Designing a minibinder against an RNA polymerase sigma factor

The target was an RNA polymerase sigma factor from Eubacteriales, possibly a single domain of it: MSEKRMGETKERLEQIFRDYYQLIYRVAFSQVKNHADAEDITQEVFLKIIRHDMRYQSMEHERAWIVRVTVNLCRDLLKSKWHKTSVSMEEVSEAQRGSCKNFTEIQDDMMWAVLQLPEKYRNCLYLFYYEDYSIKEIAQSLEMPENTVKTNLKRGRQALKEFLEK

The starting binder was: SLALIRSWERIVERHRRRRRRRAEEGGEERDEEEEEEWEEIAREDQEILSELGASALEEDLERQEEQ

In silico complex, binder last:
Amino acid sequence: MSEKRMGETKERLEQIFRDYYQLIYRVAFSQVKNHADAEDITQEVFLKIIRHDMRYQSMEHERAWIVRVTVNLCRDLLKSKWHKTSVSMEEVSEAQRGSCKNFTEIQDDMMWAVLQLPEKYRNCLYLFYYEDYSIKEIAQSLEMPENTVKTNLKRGRQALKEFLEK
Amino acid sequence: SLALIRSWERIVERHRRRRRRRAEEGGEERDEEEEEEWEEIAREDQEILSELGASALEEDLERQEEQ
């Protein structure tokens, strides 16, 4: 890799960090629902960004790829924890950092309700309403057809209604 | 409950404001099909909120009768 390409890559990674740190953290939190894991996932996403040759040309592809990586890493973490929970694990100590970011916490009662829904509805509703993603961006991020995203939003709104009526 | 229905109303309205702001900034236009999809979803939100409002009213009337 030429020095010119290395320099441009470093500058781009710094810009991606500034532009996307908050998005990555919020998306991770919506999946793992705790701050320590969300921070770990955020660090892992940036490690993948550093190793990945960013050949994407548009902001739209970049946003979708970053969310896709984030969601996939969260799924991997949750699979690991589910497996360990089946074998009985002890609770992790809370000796971790004292400064958590308020913007990544549950913002309102509706967000809490959305986070209780099955993953497929939760992810579509969260990205659409809280991160302002288009149906196309959600489809790219979650690796599903646009029609499936539309169906998940419709069914997700109905599931949310039923959850709130209880 | 009415509190949760109001929370959903706020989210729908906040979402509309964000879209309006983006359109006013003029740098990012969505295509016509995408805008139609967003508008359709907004209409569906209003229909569901109307249904929830009717259910919440029935629950409030039942509570008043028990008092």

All structures and binding outcomes described here were computed rather than measured.

The first step was R19H, and with it predicted binding held steady. Neither arginine nor histidine at this position in the binder's first helix kept a lasting contact with the target, although elsewhere binder W38 lost its packing against target F128. The starting design remained the parent, meaning the best design so far and the basis for the next change.

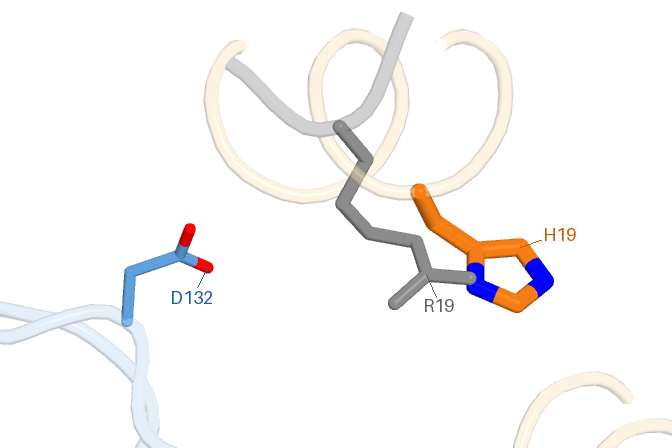
R19H near target D132, with the old side chain in gray, the new one in orange and the target in blue. These views use one predicted model apiece and draw its polar contacts as dashes; only those that persist from model to model count as bonds in the text.

In the R22Y+W38N variant, the modelled bond with the target was about as strong as in the parent. Tyrosine gave up the salt bridge from binder R22 to target D132, and asparagine only grazed target F128, where tryptophan had rested against both F128 and S134. New contacts may have compensated: binder R18 paired with D132, and binder S7 hydrogen-bonded to the backbone of target M110. Neither change was kept.

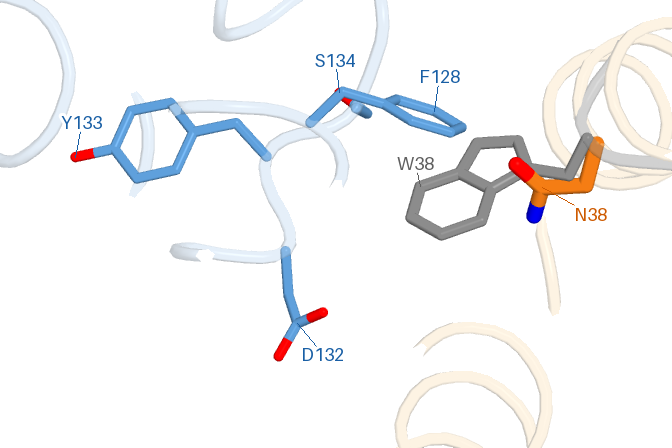
W38N beside target F128, D132, Y133 and S134.

In the presence of L4A+I11V, predicted binding appeared enhanced. Alanine kept the leucine's contact with target L164 but let go of D109, while valine sat against the same target residues as isoleucine, M110, Y129 and Y130. Binder S7 gained hydrogen bonds to target D108 and the M110 backbone, and binder R18 bridged to target D132. Smaller side chains may have let the first helix settle more snugly, though neither change was tested alone. This variant became the parent.

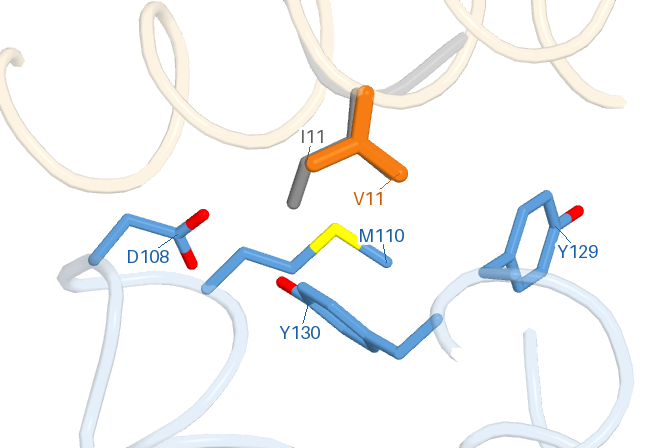
I11V among target D108, M110, Y129 and Y130.

In terms of predicted binding, A4Q+E37M+E44A was a setback from the parent. Binder A4 had lain against target L164, while binder E37 and E44 had formed salt bridges with target K150 and R157. The variant could not be placed reliably on the target, so it offered no new contacts to interpret. Removing both acids while putting a polar group beside a leucine may have cost too much. The changes were dropped.

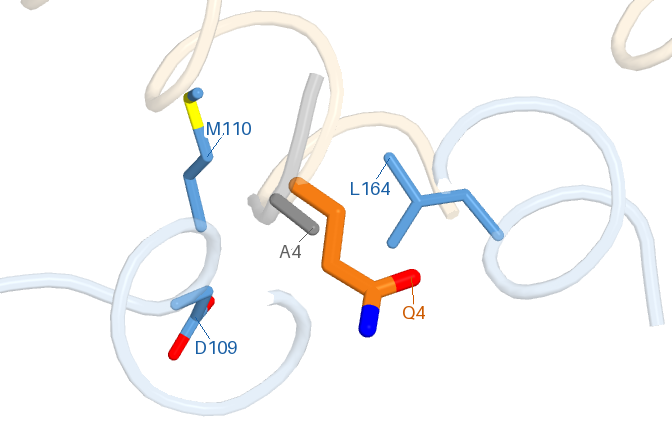
A4Q near target D109, M110 and L164.

The A3M variant was predicted to be about as good a binder as the parent. Alanine had only brushed target D109, and the longer methionine did no more, as might be expected of a nonpolar side chain facing a carboxylate. The parent was unchanged.

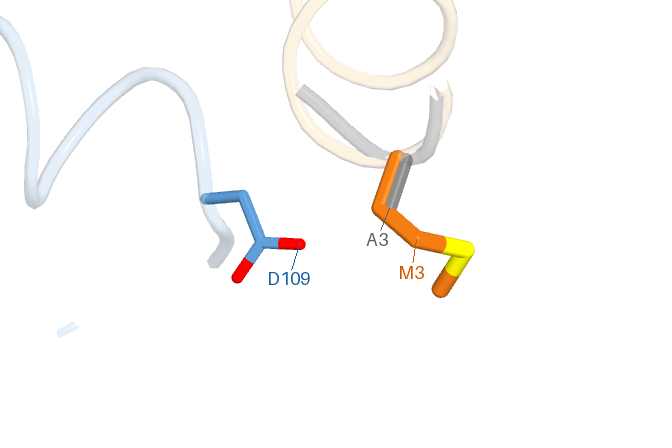
A3M beside target D109.

W8Y+R19H+E59Q in the binder was expected to raise affinity for the target. Tryptophan had touched target M110, R157, L160, K161 and L164, whereas tyrosine kept just the nonpolar M110 and L160. Binder H19 had no stable partner, and binder Q59 scarcely reached target E165. Meanwhile, target L164 lost its packing with binder A4 but gained a backbone-to-backbone hydrogen bond with binder S1. The smaller ring may have allowed the start of the helix to reseat, but the gain could not be assigned to one change. All three were carried forward.

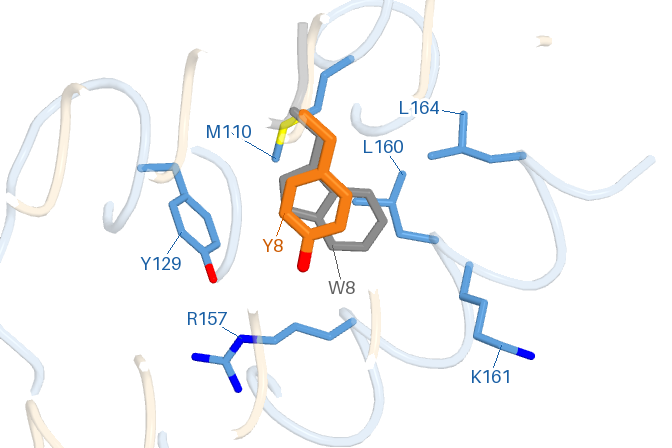
W8Y among target M110, Y129, R157, L160, K161 and L164.

With A3R+W38L, predicted binding improved. Arginine formed a salt bridge with target D109, supplying the complementary charge that alanine and methionine had lacked. On the binder's second helix, leucine preserved the tryptophan's contact with target F128, suggesting that a moderate hydrophobic side chain sufficed there. Binder R18 lost its bridge to target D132, while binder E37 was relieved of a close approach to the similarly charged target E146. Both changes entered the parent, their separate contributions unknown.

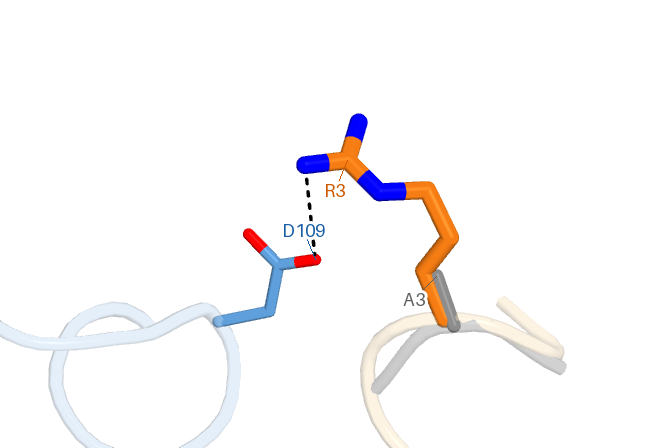
A3R beside target D109.

In the H15F+R22Y variant, the modelled bond with the target was weaker than in the parent. Histidine had lain against target F128 and Y129, but phenylalanine reached only F128, and tyrosine again forfeited the salt bridge to target D132. New bridges from binder R18 and E33 to target D132 and K150 did not make up the difference. Because R22Y had been tolerated in an earlier pair, a poor fit of the larger ring at position 15 was a plausible but unproven cause. The pair was discarded.

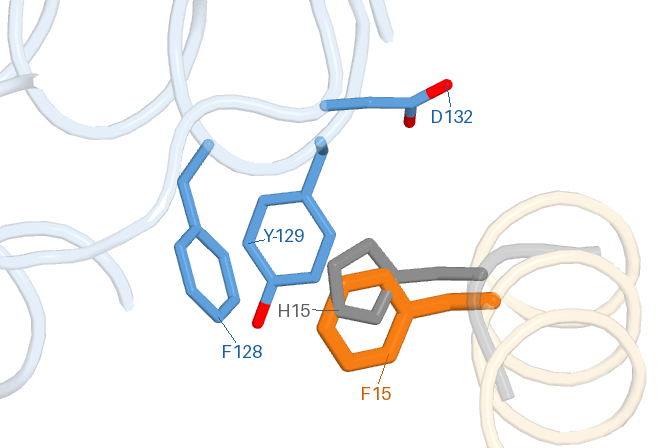
H15F beside target F128, Y129 and D132.

In the presence of R18E+E37M+L38K, predicted binding appeared essentially unaffected. Binder E18 brought a negative charge up against target D132. Methionine kept the packing on target I135 and K150 without the salt bridge, and lysine lost the leucine's hold on target F128. These apparent costs may have been offset by binder R14, which engaged target D132 and the Y129 backbone, and by binder E34, which met target S134. The parent stayed in place.

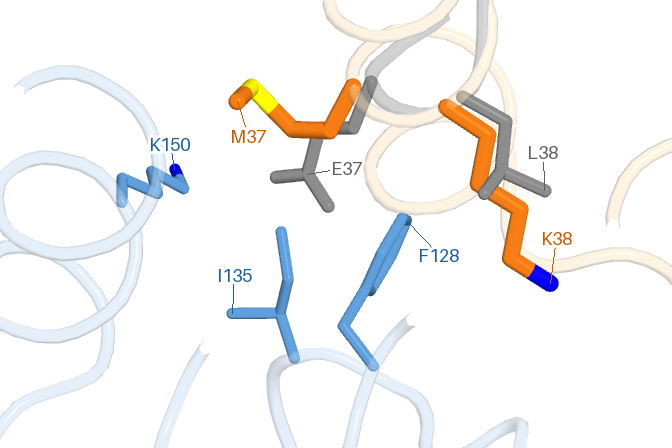
E37M and L38K near target F128, I135 and K150.

In terms of predicted binding, H15A was an improvement over the parent. Alanine stayed against target Y129 but released F128. Binder H19, previously idle, now packed against that target ring and hydrogen-bonded to the F128 backbone, and binder R18 regained its salt bridge with target D132. Taken with the phenylalanine variant, this single change suggested that a small residue at position 15 left room for its neighbors to engage. It also showed how a change that was neutral at first, R19H, could acquire a role in a new setting. H15A was carried forward.

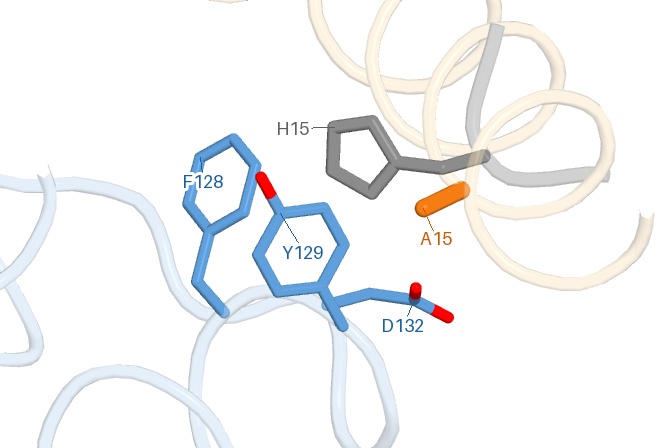
H15A beside target F128, Y129 and D132.

The E44N+L61R variant was computed to bind the target about as well as the parent. Asparagine lost the glutamate's salt bridge and only skimmed target R157, while binder position 61 made no lasting contact with either side chain. Binder E37 picked up packing on target I135. The charge pair with R157 therefore seemed dispensable here, and neither change was retained.

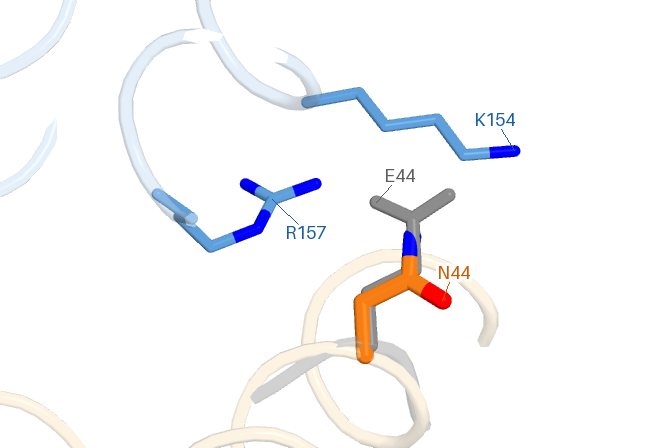
E44N near target K154 and R157.

E35R in the binder was expected to leave affinity for the target intact. Neither glutamate nor arginine held on to any target residue, which probably explained why even a charge reversal mattered so little. The parent remained the same.

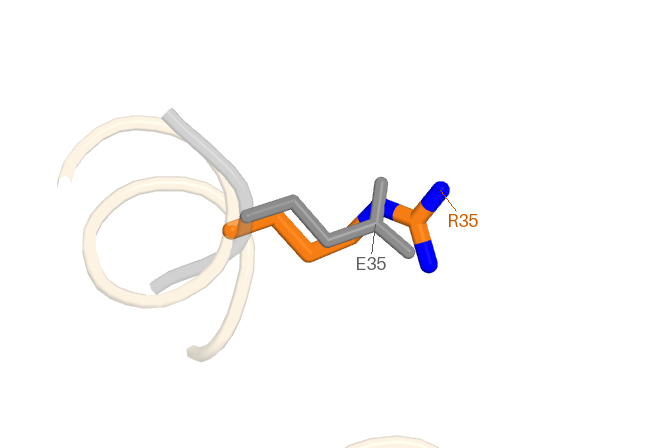
E35R, with no target residue close enough to be drawn.

With E44N+S55N+L57E, predicted binding held steady. This time binder N44 rested against target R157, still without a salt bridge. Binder N55 preserved the serine's hydrogen bond to target E165, so either polar side chain seemed able to serve, and binder position 57 stayed out of the interface. Binder E37 again met target I135. The changes were not kept.

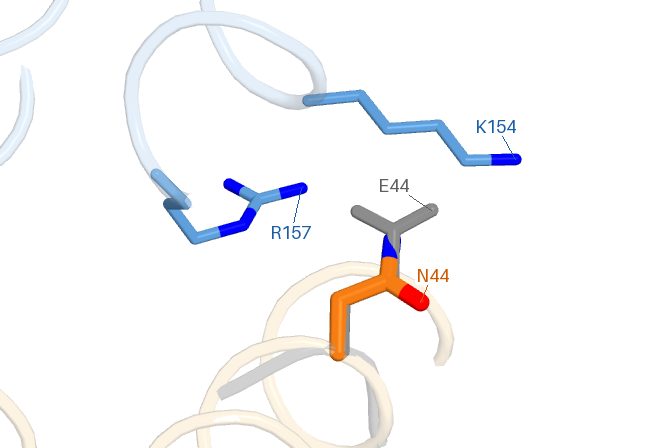
E44N beside target K154 and R157.

In the E44D+E51Y variant, the modelled bond with the target was about as strong as in the parent. Aspartate, though shorter, still bridged to target R157. Tyrosine gave up the salt bridge to target K161 but continued to lie along it, and it hydrogen-bonded to target E165 as binder S55 lost that bond. Binder Y8, E37 and I41 added packing on target L164, I135 and R157, respectively. Gains and losses apparently balanced, and the parent stood.

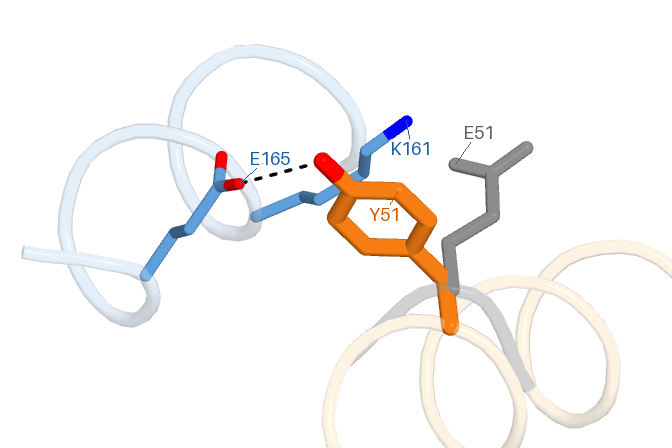
E51Y beside target K161 and E165.

In the presence of R3E+A4L+E37S, predicted binding appeared largely unaffected. Glutamate replaced the salt bridge to target D109 with a pairing of like charges, and binder S7 lost its hydrogen bond to target D108. Serine exchanged the bridge to target K150 for a hydrogen bond. Added packing may have compensated, since binder L4 pressed on target D109 and L164, binder Y8 reached L164, and binder E44 met target K154. None of these changes was adopted.

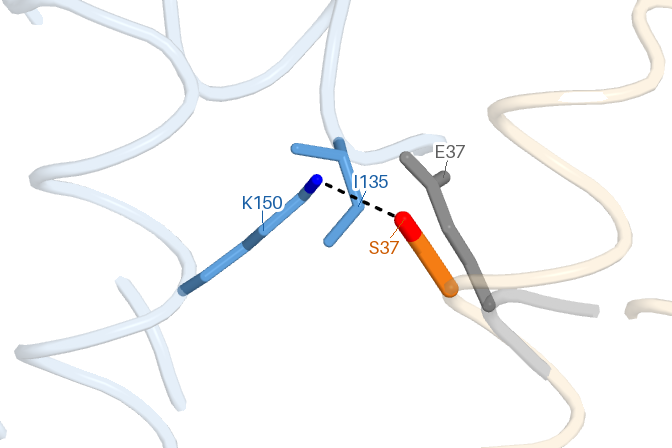
E37S near target I135 and K150.

In terms of predicted binding, V11N+R14D+R22Y was a step backward from the parent. Valine had nestled among target M110, Y129 and Y130; asparagine lost Y129, although it hydrogen-bonded to target D108 and Y130. Aspartate lost the arginine's faint contacts in the same region. Tyrosine leaned on target D132 but gave up the hydrogen bond to its backbone and the salt bridge to target E137 that binder R22 had by then formed.

Binder S7 also lost its bond to the target D109 backbone, and new contacts from binder R18, E44 and D45 did not rescue the variant. Burying an amide costs it favorable interactions with water, so position 11 was a reasonable suspect, but the three effects could not be separated. The parent was retained.

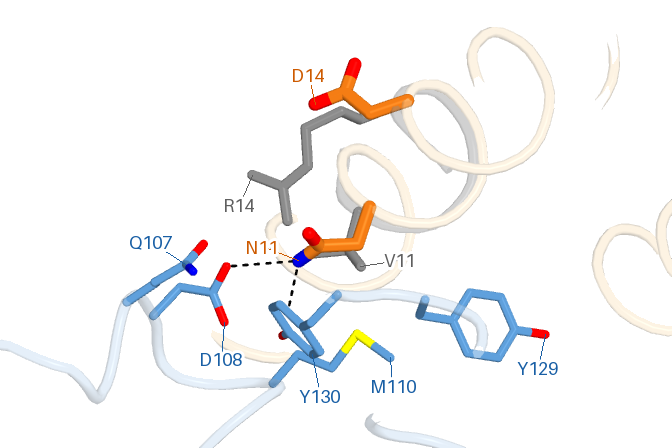
V11N and R14D near target Q107, D108, M110, Y129 and Y130.

The E37A variant was predicted to be about as good a binder as the parent. Alanine lost the salt bridge to target K150, but it also removed an acid from beside target E146. Binder E34 came to rest on target S134 and I135 and hydrogen-bonded to the I135 backbone. Those effects may have cancelled out, and the change was not kept.

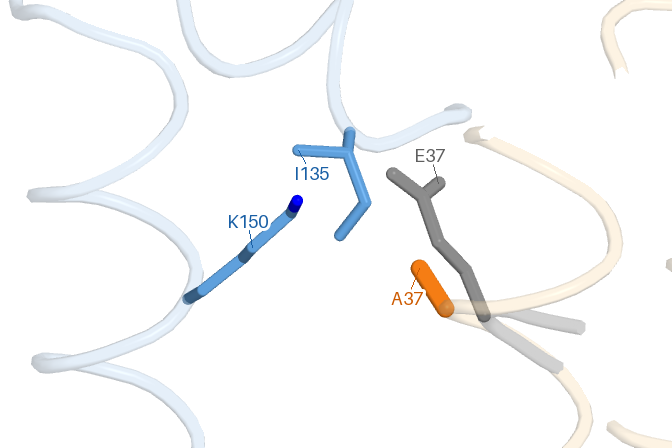
E37A near target I135 and K150.

The best design overall was the parent established by H15A, carrying A3R+L4A+W8Y+I11V+H15A+R19H+W38L+E59Q. It was predicted to bind far better than the starting design, and its interface was modelled with confidence.

Its sequence was: SLRAIRSYERVVERARRRHRRRAEEGGEERDEEEEEELEEIAREDQEILSELGASALEQDLERQEEQ

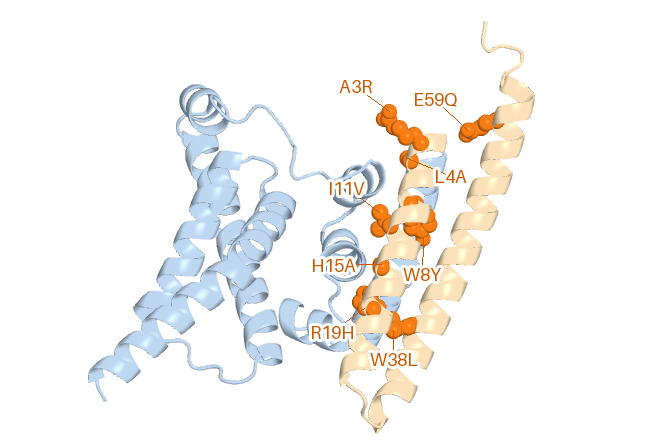
The whole final complex, with the target in pale blue, the binder in pale orange and side chains that differ from the start as orange spheres.

On the binder's first helix, the predictions favored side chains trimmed to fit: alanine at 15 against target Y129, valine at 11 among target M110, Y129 and Y130, and tyrosine at 8 against target M110 and L160. Only the benefit of the alanine was isolated. Around this core, the favored design placed binder H19 on target F128, a small hydrogen-bonding serine at 7 near target D108 to M110, and arginines at 3, 18 and 22 opposite target D109, D132 and E137.

On the second helix, the favored design used hydrophobic L38 and I41 to cover target F128, and I48 and L52 to lie along target R157, K161 and L164, while binder D45 hydrogen-bonded to target Y129. Of these positions only 38 was varied, and it tolerated polar replacements alongside other changes. Binder positions 37, 44, 51 and 55 were also forgiving, and 35, 57 and 61 seemed to matter little. The predictions disfavored combinations that put a bulky ring at 15, made 11 polar while stripping the arginines at 14 and 22, or removed the acids at both 37 and 44 while making 4 polar.